A nanobody against an Ilumatobacter anti-anti-sigma factor

Target sequence: MSPLGRIRERGDGTTVVDLDGDADLGALPTLHQLLTRAVDRATNVVLVDLDGLTVLDDAALGLVIGAAAAARRRGVELRLVCTEPRRRERLADTRLDQIVPVDDRTTH

Starting nanobody sequence: QVQLVESGGGLVQPRGSLRLSCAASGFTSSIFLVSWYRQAPGKEREMVSTIVMVDGHTNYSDSVKGRFTISRDNAKNTVYLHMNSLKPEDTAVYYCNAFAGGGTPWGQGTQVTVSS

Co-folded model of the target and the binder:
Amino acid sequence: MSPLGRIRERGDGTTVVDLDGDADLGALPTLHQLLTRAVDRATNVVLVDLDGLTVLDDAALGLVIGAAAAARRRGVELRLVCTEPRRRERLADTRLDQIVPVDDRTTH
Amino acid sequence: QVQLVESGGGLVQPRGSLRLSCAASGFTSSIFLVSWYRQAPGKEREMVSTIVMVDGHTNYSDSVKGRFTISRDNAKNTVYLHMNSLKPEDTAVYYCNAFAGGGTPWGQGTQVTVSS
């Protein structure tokens, strides 16, 4: 089975979560586990790359908000990577972009 | 579903203070963020403040920083906007909005009028 994504480490204390496929209701336990592991492993920054996703449900965005809160408790910054304009607009409509920085691919 | 009801609006003097309430009912455990917006006549609705429900983290528009405070009371399922140092340009209908599982409901709004 294709995993929802993978975690990789950069040498600068950044942990990257590369998401792929559908972050829908059925994927929420897997997404939660990935985000929790990434936040627990990171020493500086967690980058959550949304560009590989086809589907991103509101409940999945709720898990991202929870992960950002967990990162704040650890002194780690959680950031999103999102280059797709319609998705960026949706992140603004939900106000998630008010609490989680959103990067383009050039900083990834 | 989540329903939101604003209250606490009214007429207030310049440099006065007011507390708005946003009472949530229904499936309130699904609420991730609550935001206050405002809309003056003939203008676009604009964000005022946002609070993260799980940990209380907040954000404010530049126009209200230092004057307004958003807070929550989880026991009452209520979010507040404490408005201080009010100015005539703060006159607007104030709305609360939630980002929740399954939607982004709005309240009906509460009028705030700062006399000149």

The site on the anti-anti-sigma factor was mostly helical: a largely nonpolar patch including Leu61, Gly62, Ile65, Ala69 and Ile99, bordered by Asp58, Arg72, Thr94, Gln98 and a loop residue, Arg95. The starting nanobody met it with all three CDRs and with framework residues Tyr37 and Met47. All structures and binding changes here came from computation, not experiment. Numbering runs sequentially along each chain, not by an antibody scheme, and every substitution is in the binder.

1. Phe32Tyr + His57Phe + Asn59Ser gave a predicted gain over the start and became the running best. Tyr32 in CDR1 still lay against target Gly62 and Ile65. In CDR2, Phe57 took over the histidine's contacts with target Arg72 and Ile99, perhaps suiting them better as a less polar ring, and Ser59 kept a hydrogen bond to the target Gln98 backbone but not its side chain. Binder Met47 also reached target Arg95. The credit could not be divided.

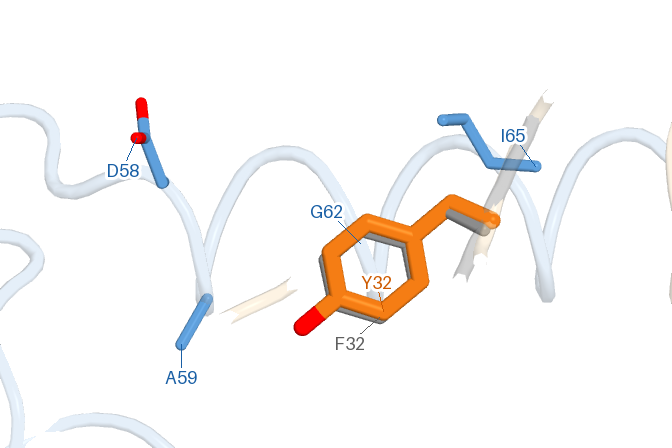
Phe32Tyr near target Gly62 and Ile65, with the old side chain gray, the new one orange and target residues blue. Here and below, any dashes link polar atoms that lie close in one sampled model; only those that persist from model to model count as bonds in the text.

2. Ser35Leu + Thr50His + Phe57Leu brought a large predicted loss, with no reliable binding pose. Ser35 had grazed target Arg95, and Thr50 had rested on target Ile99. Enlarging both may have crowded the interface just as the ring at 57 was removed.

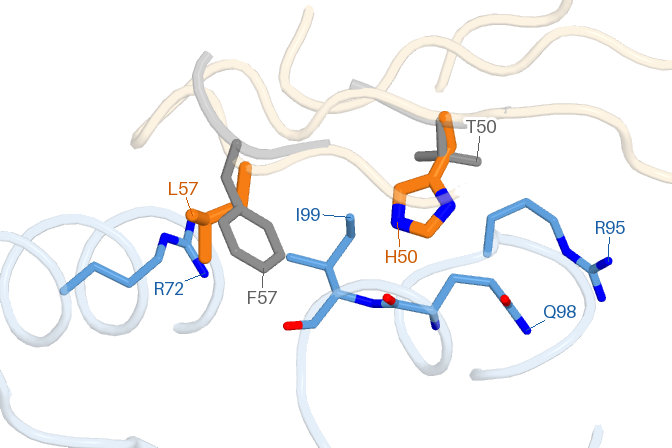
Phe57Leu and Thr50His overlaid on the earlier pose, near target Arg72, Arg95 and Ile99.

3. Leu33Phe + Phe57Arg + Phe99Ile also lost heavily in the prediction and could not be placed with confidence. Leu33 had touched target Ile65, Arg95 and Ile99, while Phe99 in CDR3 had covered target Asp58, Leu61, Ile65 and Thr94. Both nonpolar contacts were reshaped, and Arg57 would have put a positive charge beside target Arg72.

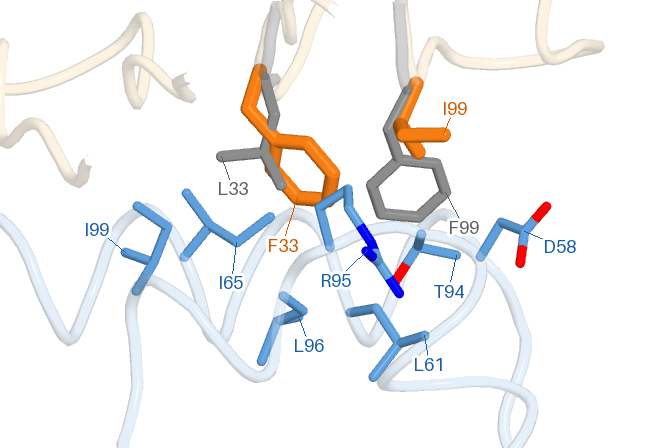
Leu33Phe and Phe99Ile overlaid on the earlier pose, near target Leu61, Ile65 and Arg95.

4. For Asp55Tyr + Phe57Met + Ser59Asn, the predicted loss was large and the pose uncertain. Asp55 in CDR2 had sat against target Ala69 and formed a salt bridge with target Arg72, which tyrosine cannot replace. Asn59 merely restored the starting residue, making the other two substitutions likelier causes.

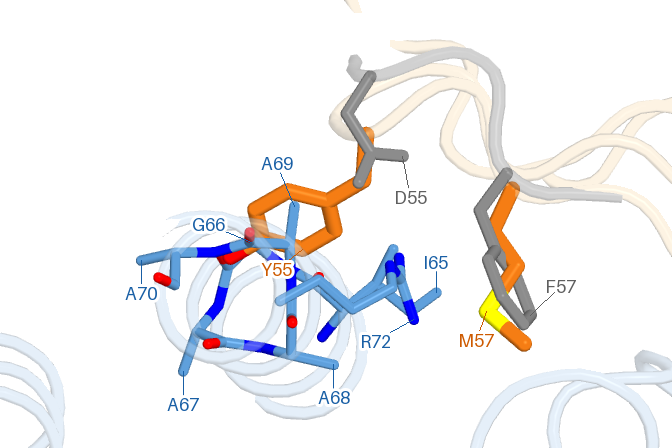
Asp55Tyr and Phe57Met overlaid on the earlier pose, near target Ala69 and Arg72.

5. Thr50Leu + Val52Ile + Ser59Leu produced a steep predicted loss and no dependable complex. Thr50 and Val52 already touched target Ile99, so there may have been little room for more bulk. Leucine at 59 also lacked a hydroxyl to offer target Gln98.

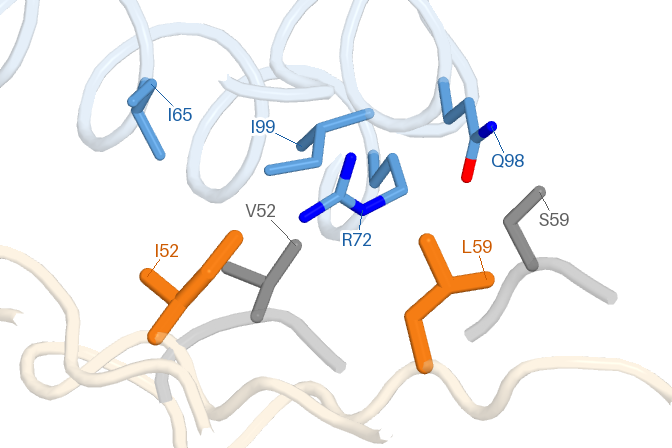
Val52Ile and Ser59Leu near target Gln98 and Ile99.

6. A large predicted loss followed Tyr32Pro + Val52Leu + Asp55Gly, whose placement was unresolved. The mutant gave up the ring over target Gly62 and Ile65 and the charge facing target Arg72. Proline and glycine may also have changed how the loops folded.

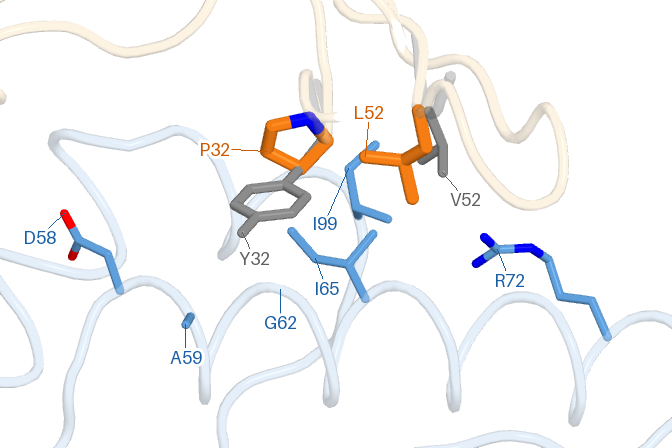
Tyr32Pro and Val52Leu overlaid on the earlier pose, near target Gly62, Ile65 and Ile99.

7. Leu33Met + Asp55Glu came out as a large predicted loss, again without a trustworthy pose. Both substitutions kept their chemical class but added reach and flexibility. Shape therefore seemed to matter beside target Ile65 and Arg95, at the salt bridge to target Arg72, or in both places.

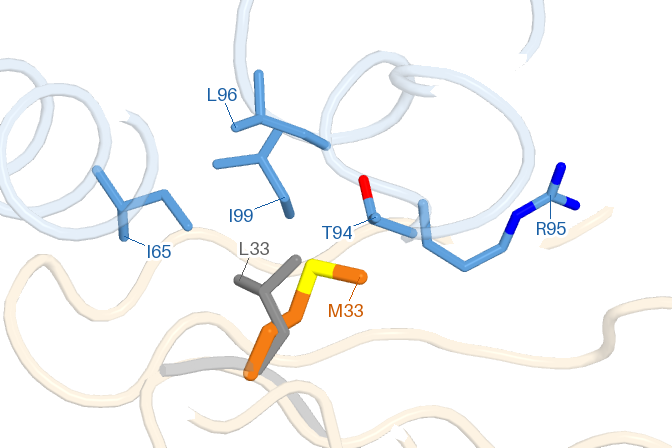
Leu33Met overlaid on the earlier pose, near target Ile65, Arg95 and Ile99.

8. Val34Ile + Ala100Val + Gly101Ala yielded a predicted gain and was carried forward. None of these positions had made steady contact. Ile34 still made none, while Val100 and Ala101 brushed target Asp58. Nearby, the binder's Gly102 backbone gained a hydrogen bond to that aspartate, and its Thr104 met target Thr94. The substitutions may have settled CDR3 into a better conformation.

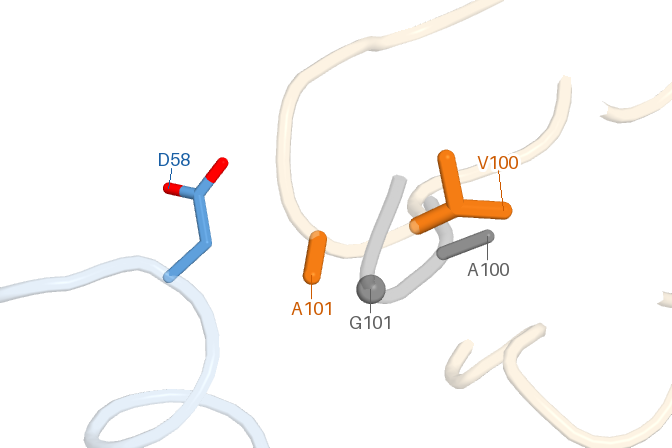
Ala100Val and Gly101Ala beside target Asp58.

9. With Asp55Val + Val100Met + Gly102Ile, the predicted loss was large and the nanobody bound in a different pose. Val55 only skimmed target Ile65 and Leu96, Ile102 made no steady contact, and the Met100 backbone hydrogen-bonded to target His32. The polar links to target Arg72 and Asp58, now missing, had plausibly helped fix the orientation.

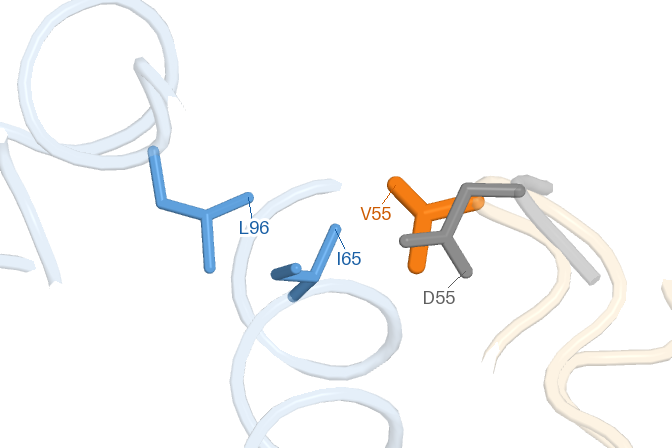
Asp55Val near target Ile65 and Leu96, with the old binder overlaid on the new pose.

10. Leu33Ala + Asp55Ser suffered a large predicted loss and found no convincing placement. Alanine would leave a gap beside target Ile65 and Arg95, and serine offers target Arg72 no countercharge. Shrinking this pair worked no better than lengthening it.

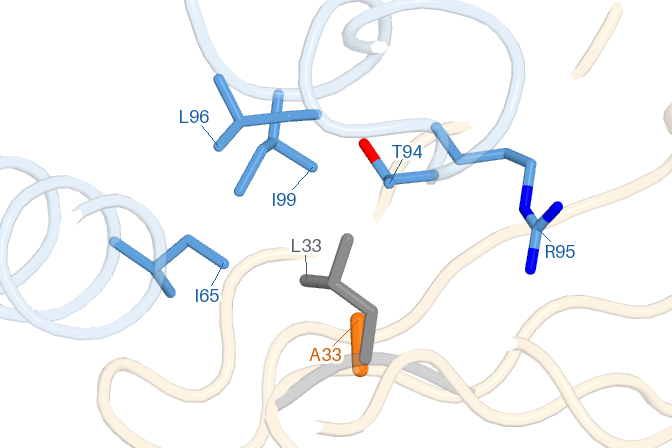
Leu33Ala overlaid on the earlier pose, near target Ile65, Arg95 and Ile99.

11. Phe57Pro + Phe99Leu caused a large predicted loss. Pro57 still met target Arg72 but not Ile99, and Leu99 retained only target Asp58. Binder Ala101 reached target Ala59, but the hydrogen bonds from binder Ser59 and Gly102 disappeared, as did Thr104's contact. Removing both rings apparently loosened the interface well beyond their own positions.

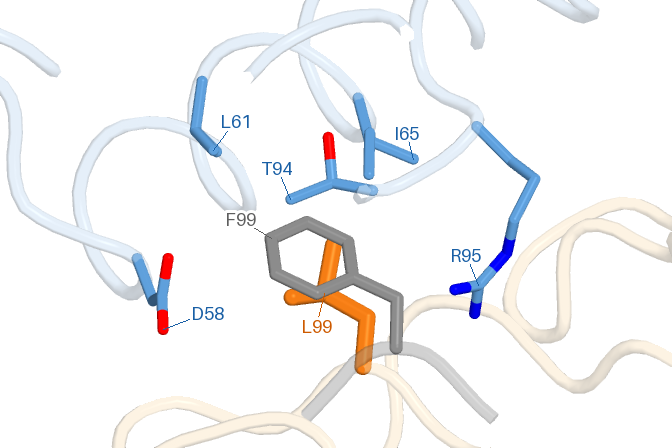
Phe99Leu near target Asp58, Leu61, Ile65 and Thr94.

12. Tyr32Phe + Phe99Leu was a predicted loss, though a milder one. Phe32 kept the tyrosine's contacts, whereas Leu99 touched target Asp58 and Thr94 but again missed Leu61 and Ile65. The binder's backbone hydrogen bond to target Asp58 moved from Gly102 to Gly103, and Thr104 lost contact. Leucine looked too short for this patch, although the missing hydroxyl at 32 could have contributed.

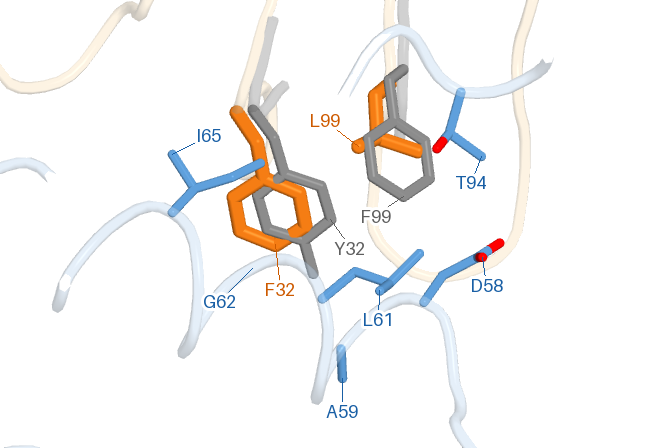
Phe99Leu and Tyr32Phe near target Leu61, Gly62 and Ile65.

13. The prediction for Leu33Phe + Asp55Glu + Ala101Met was a large loss, with the docking left in doubt. Phenylalanine might not have fitted the leucine's space, glutamate could have misaligned the salt bridge to target Arg72, and methionine added bulk next to target Asp58.

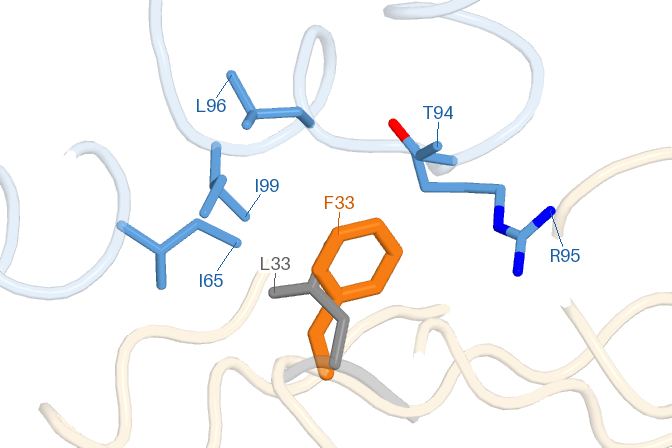
Leu33Phe overlaid on the earlier pose, near target Ile65, Arg95 and Ile99.

14. Phe99Asn + Gly102Arg + Gly103Arg led to a heavy predicted loss and no credible pose. Arginines near target Asp58 might seem complementary, but the existing hydrogen bond came from the backbone and may have depended on glycine's flexibility. Asparagine also replaced the nonpolar cover over target Leu61 and Ile65 with a small polar group.

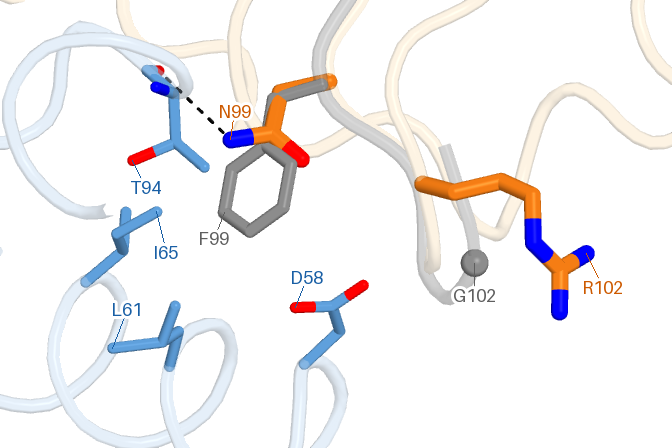
Phe99Asn and Gly102Arg near target Asp58, Leu61 and Ile65.

15. Asn97Trp + Ala101Thr resulted in a large predicted loss. Asn97 in CDR3 had made no steady contact, whereas Trp97 pressed against target Thr94 and Arg95. Thr101 grazed target Asp58 as alanine had. However, binder Met47 and Ser59 both let go of target Gln98, suggesting that the bulky indole had pried that edge open.

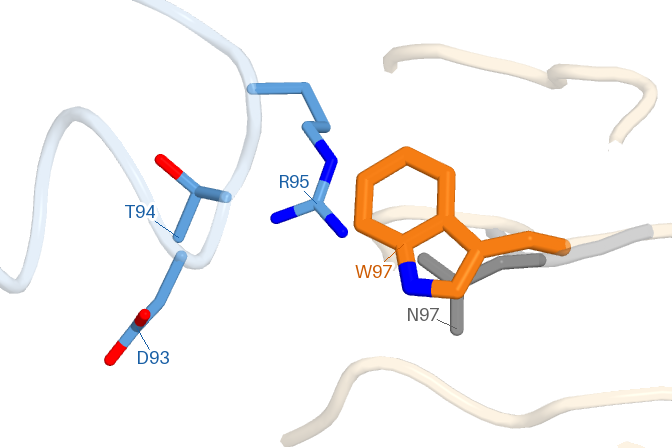
Asn97Trp near target Asp93, Thr94 and Arg95.

16. Leu33Ile + Ser35Glu + Gly103Arg registered a large predicted loss, and its pose was unreliable. Glu35 could in principle have paired with target Arg95, but it was a big, charged replacement for serine. Isoleucine changed the branching beside target Ile65, and arginine added bulk near target Asp58, so the cause remained open.

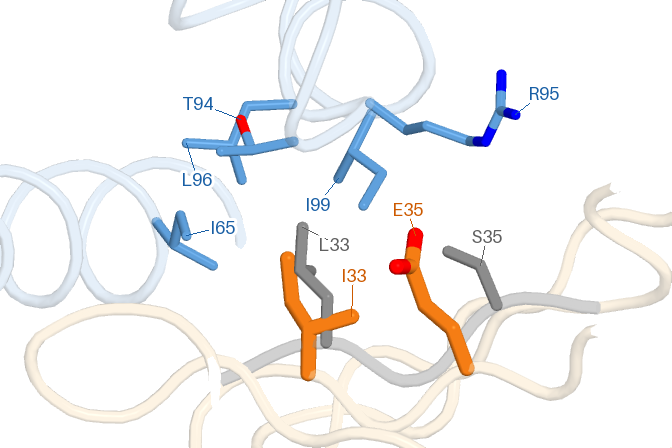
Leu33Ile and Ser35Glu overlaid near target Ile65, Arg95 and Ile99.

17. Leu33Ile + Ser59Leu + Phe99Gly likewise showed a large predicted loss with no well-defined complex. Glycine stripped away the ring over target Leu61 and Ile65, leucine removed the hydroxyl beside target Gln98, and isoleucine reshaped the contact with target Arg95.

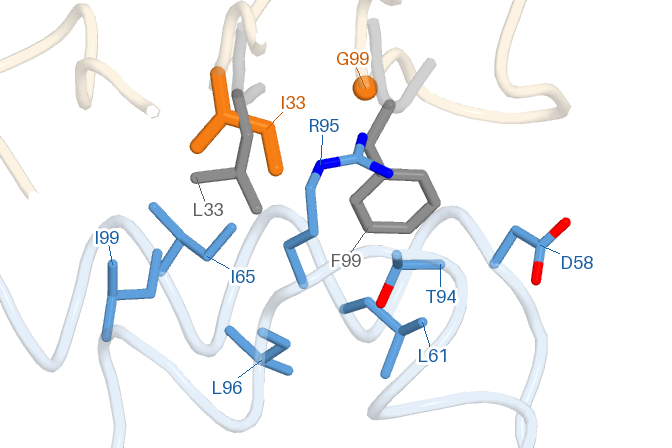
Leu33Ile and Phe99Gly near target Leu61, Ile65 and Arg95.

18. Gly56Asp + Thr104Ser delivered a predicted gain and became the running best. Position 56 in CDR2 made no steady contact before or after, and Ser104 gave up the threonine's contact with target Thr94, so their own contacts did not explain the result. In this design, binder Ser35 and Asn97 joined Tyr37 in hydrogen-bonding to target Arg95, which was now Leu33's only partner.

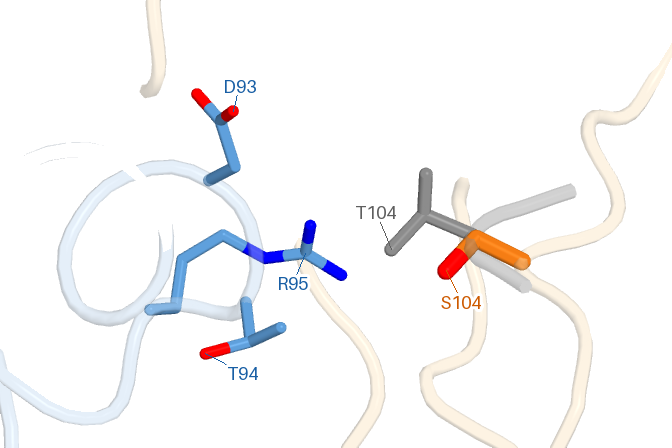
Thr104Ser near target Asp93, Thr94 and Arg95.

19. Leu33Trp + Ser35Glu + Ser59Leu incurred a large predicted loss. Trp33 spread over target Ile65, Thr94, Leu96 and Ile99, Glu35 formed a salt bridge with target Arg95, and binder Val54 reached target Ala69. Yet Leu59 lost the serine's hydrogen bonds to target Gln98, and binder Tyr37, Met47 and Phe57 lost their packing against target Arg95, Gln98 and Ile99, respectively. The new contacts seemed to come at the expense of the existing fit.

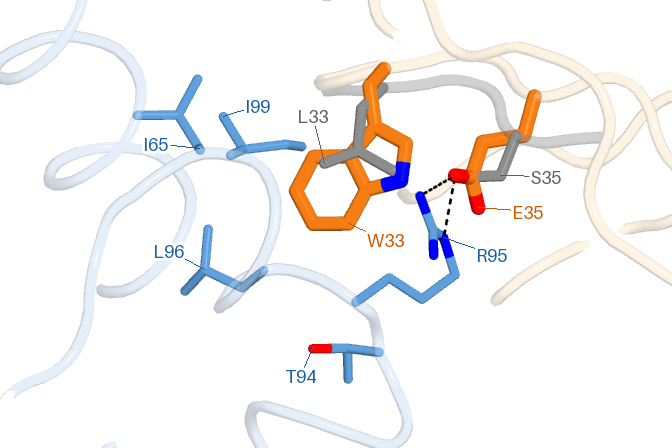
Leu33Trp and Ser35Glu near target Ile65, Arg95 and Ile99.

The best design overall was mutant 18, a large predicted gain over the start with a confidently modelled interface. It carried Phe32Tyr + Val34Ile + Gly56Asp + His57Phe + Asn59Ser + Ala100Val + Gly101Ala + Thr104Ser.

Final nanobody sequence: QVQLVESGGGLVQPRGSLRLSCAASGFTSSIYLISWYRQAPGKEREMVSTIVMVDDFTSYSDSVKGRFTISRDNAKNTVYLHMNSLKPEDTAVYYCNAFVAGGSPWGQGTQVTVSS

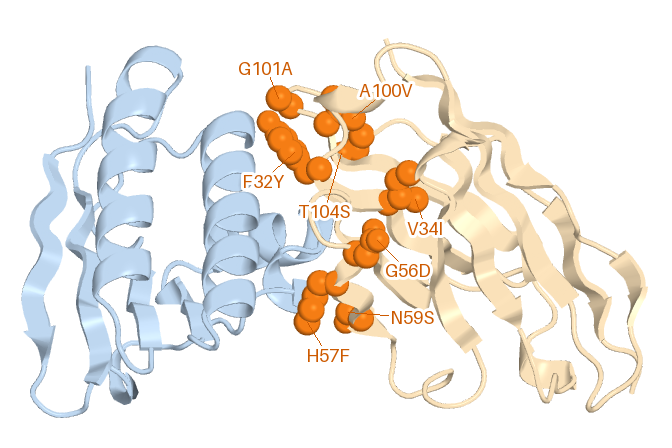
The final complex, with the target pale blue, the binder pale orange and side chains differing from the start as orange spheres.

The predictions favored aromatic rings at three binder positions: Tyr32 over target Gly62 and Ile65, Phe57 against target Arg72 and Ile99, and Phe99 across target Leu61, Ile65, Thr94 and Leu96. Between them, modest side chains fitted best, with binder Leu33 beside target Arg95 and Val52 on target Ile99. The favored polar partners were mostly short: Asp55 for target Arg72, Ser59 for target Gln98, Ser35 and Asn97 alongside Tyr37 for target Arg95, and the Gly102 backbone for target Asp58.

The predictions argued against replacing binder Leu33, Asp55 or Phe99, adding bulk at 35, 50, 52 or 97, placing leucine at 59, and filling the glycines at 102 and 103 with large side chains. Because substitutions always came in groups, these remain patterns rather than isolated effects. The predicted gains came from small changes that preserved the main contacts, often at positions that scarcely touched the target.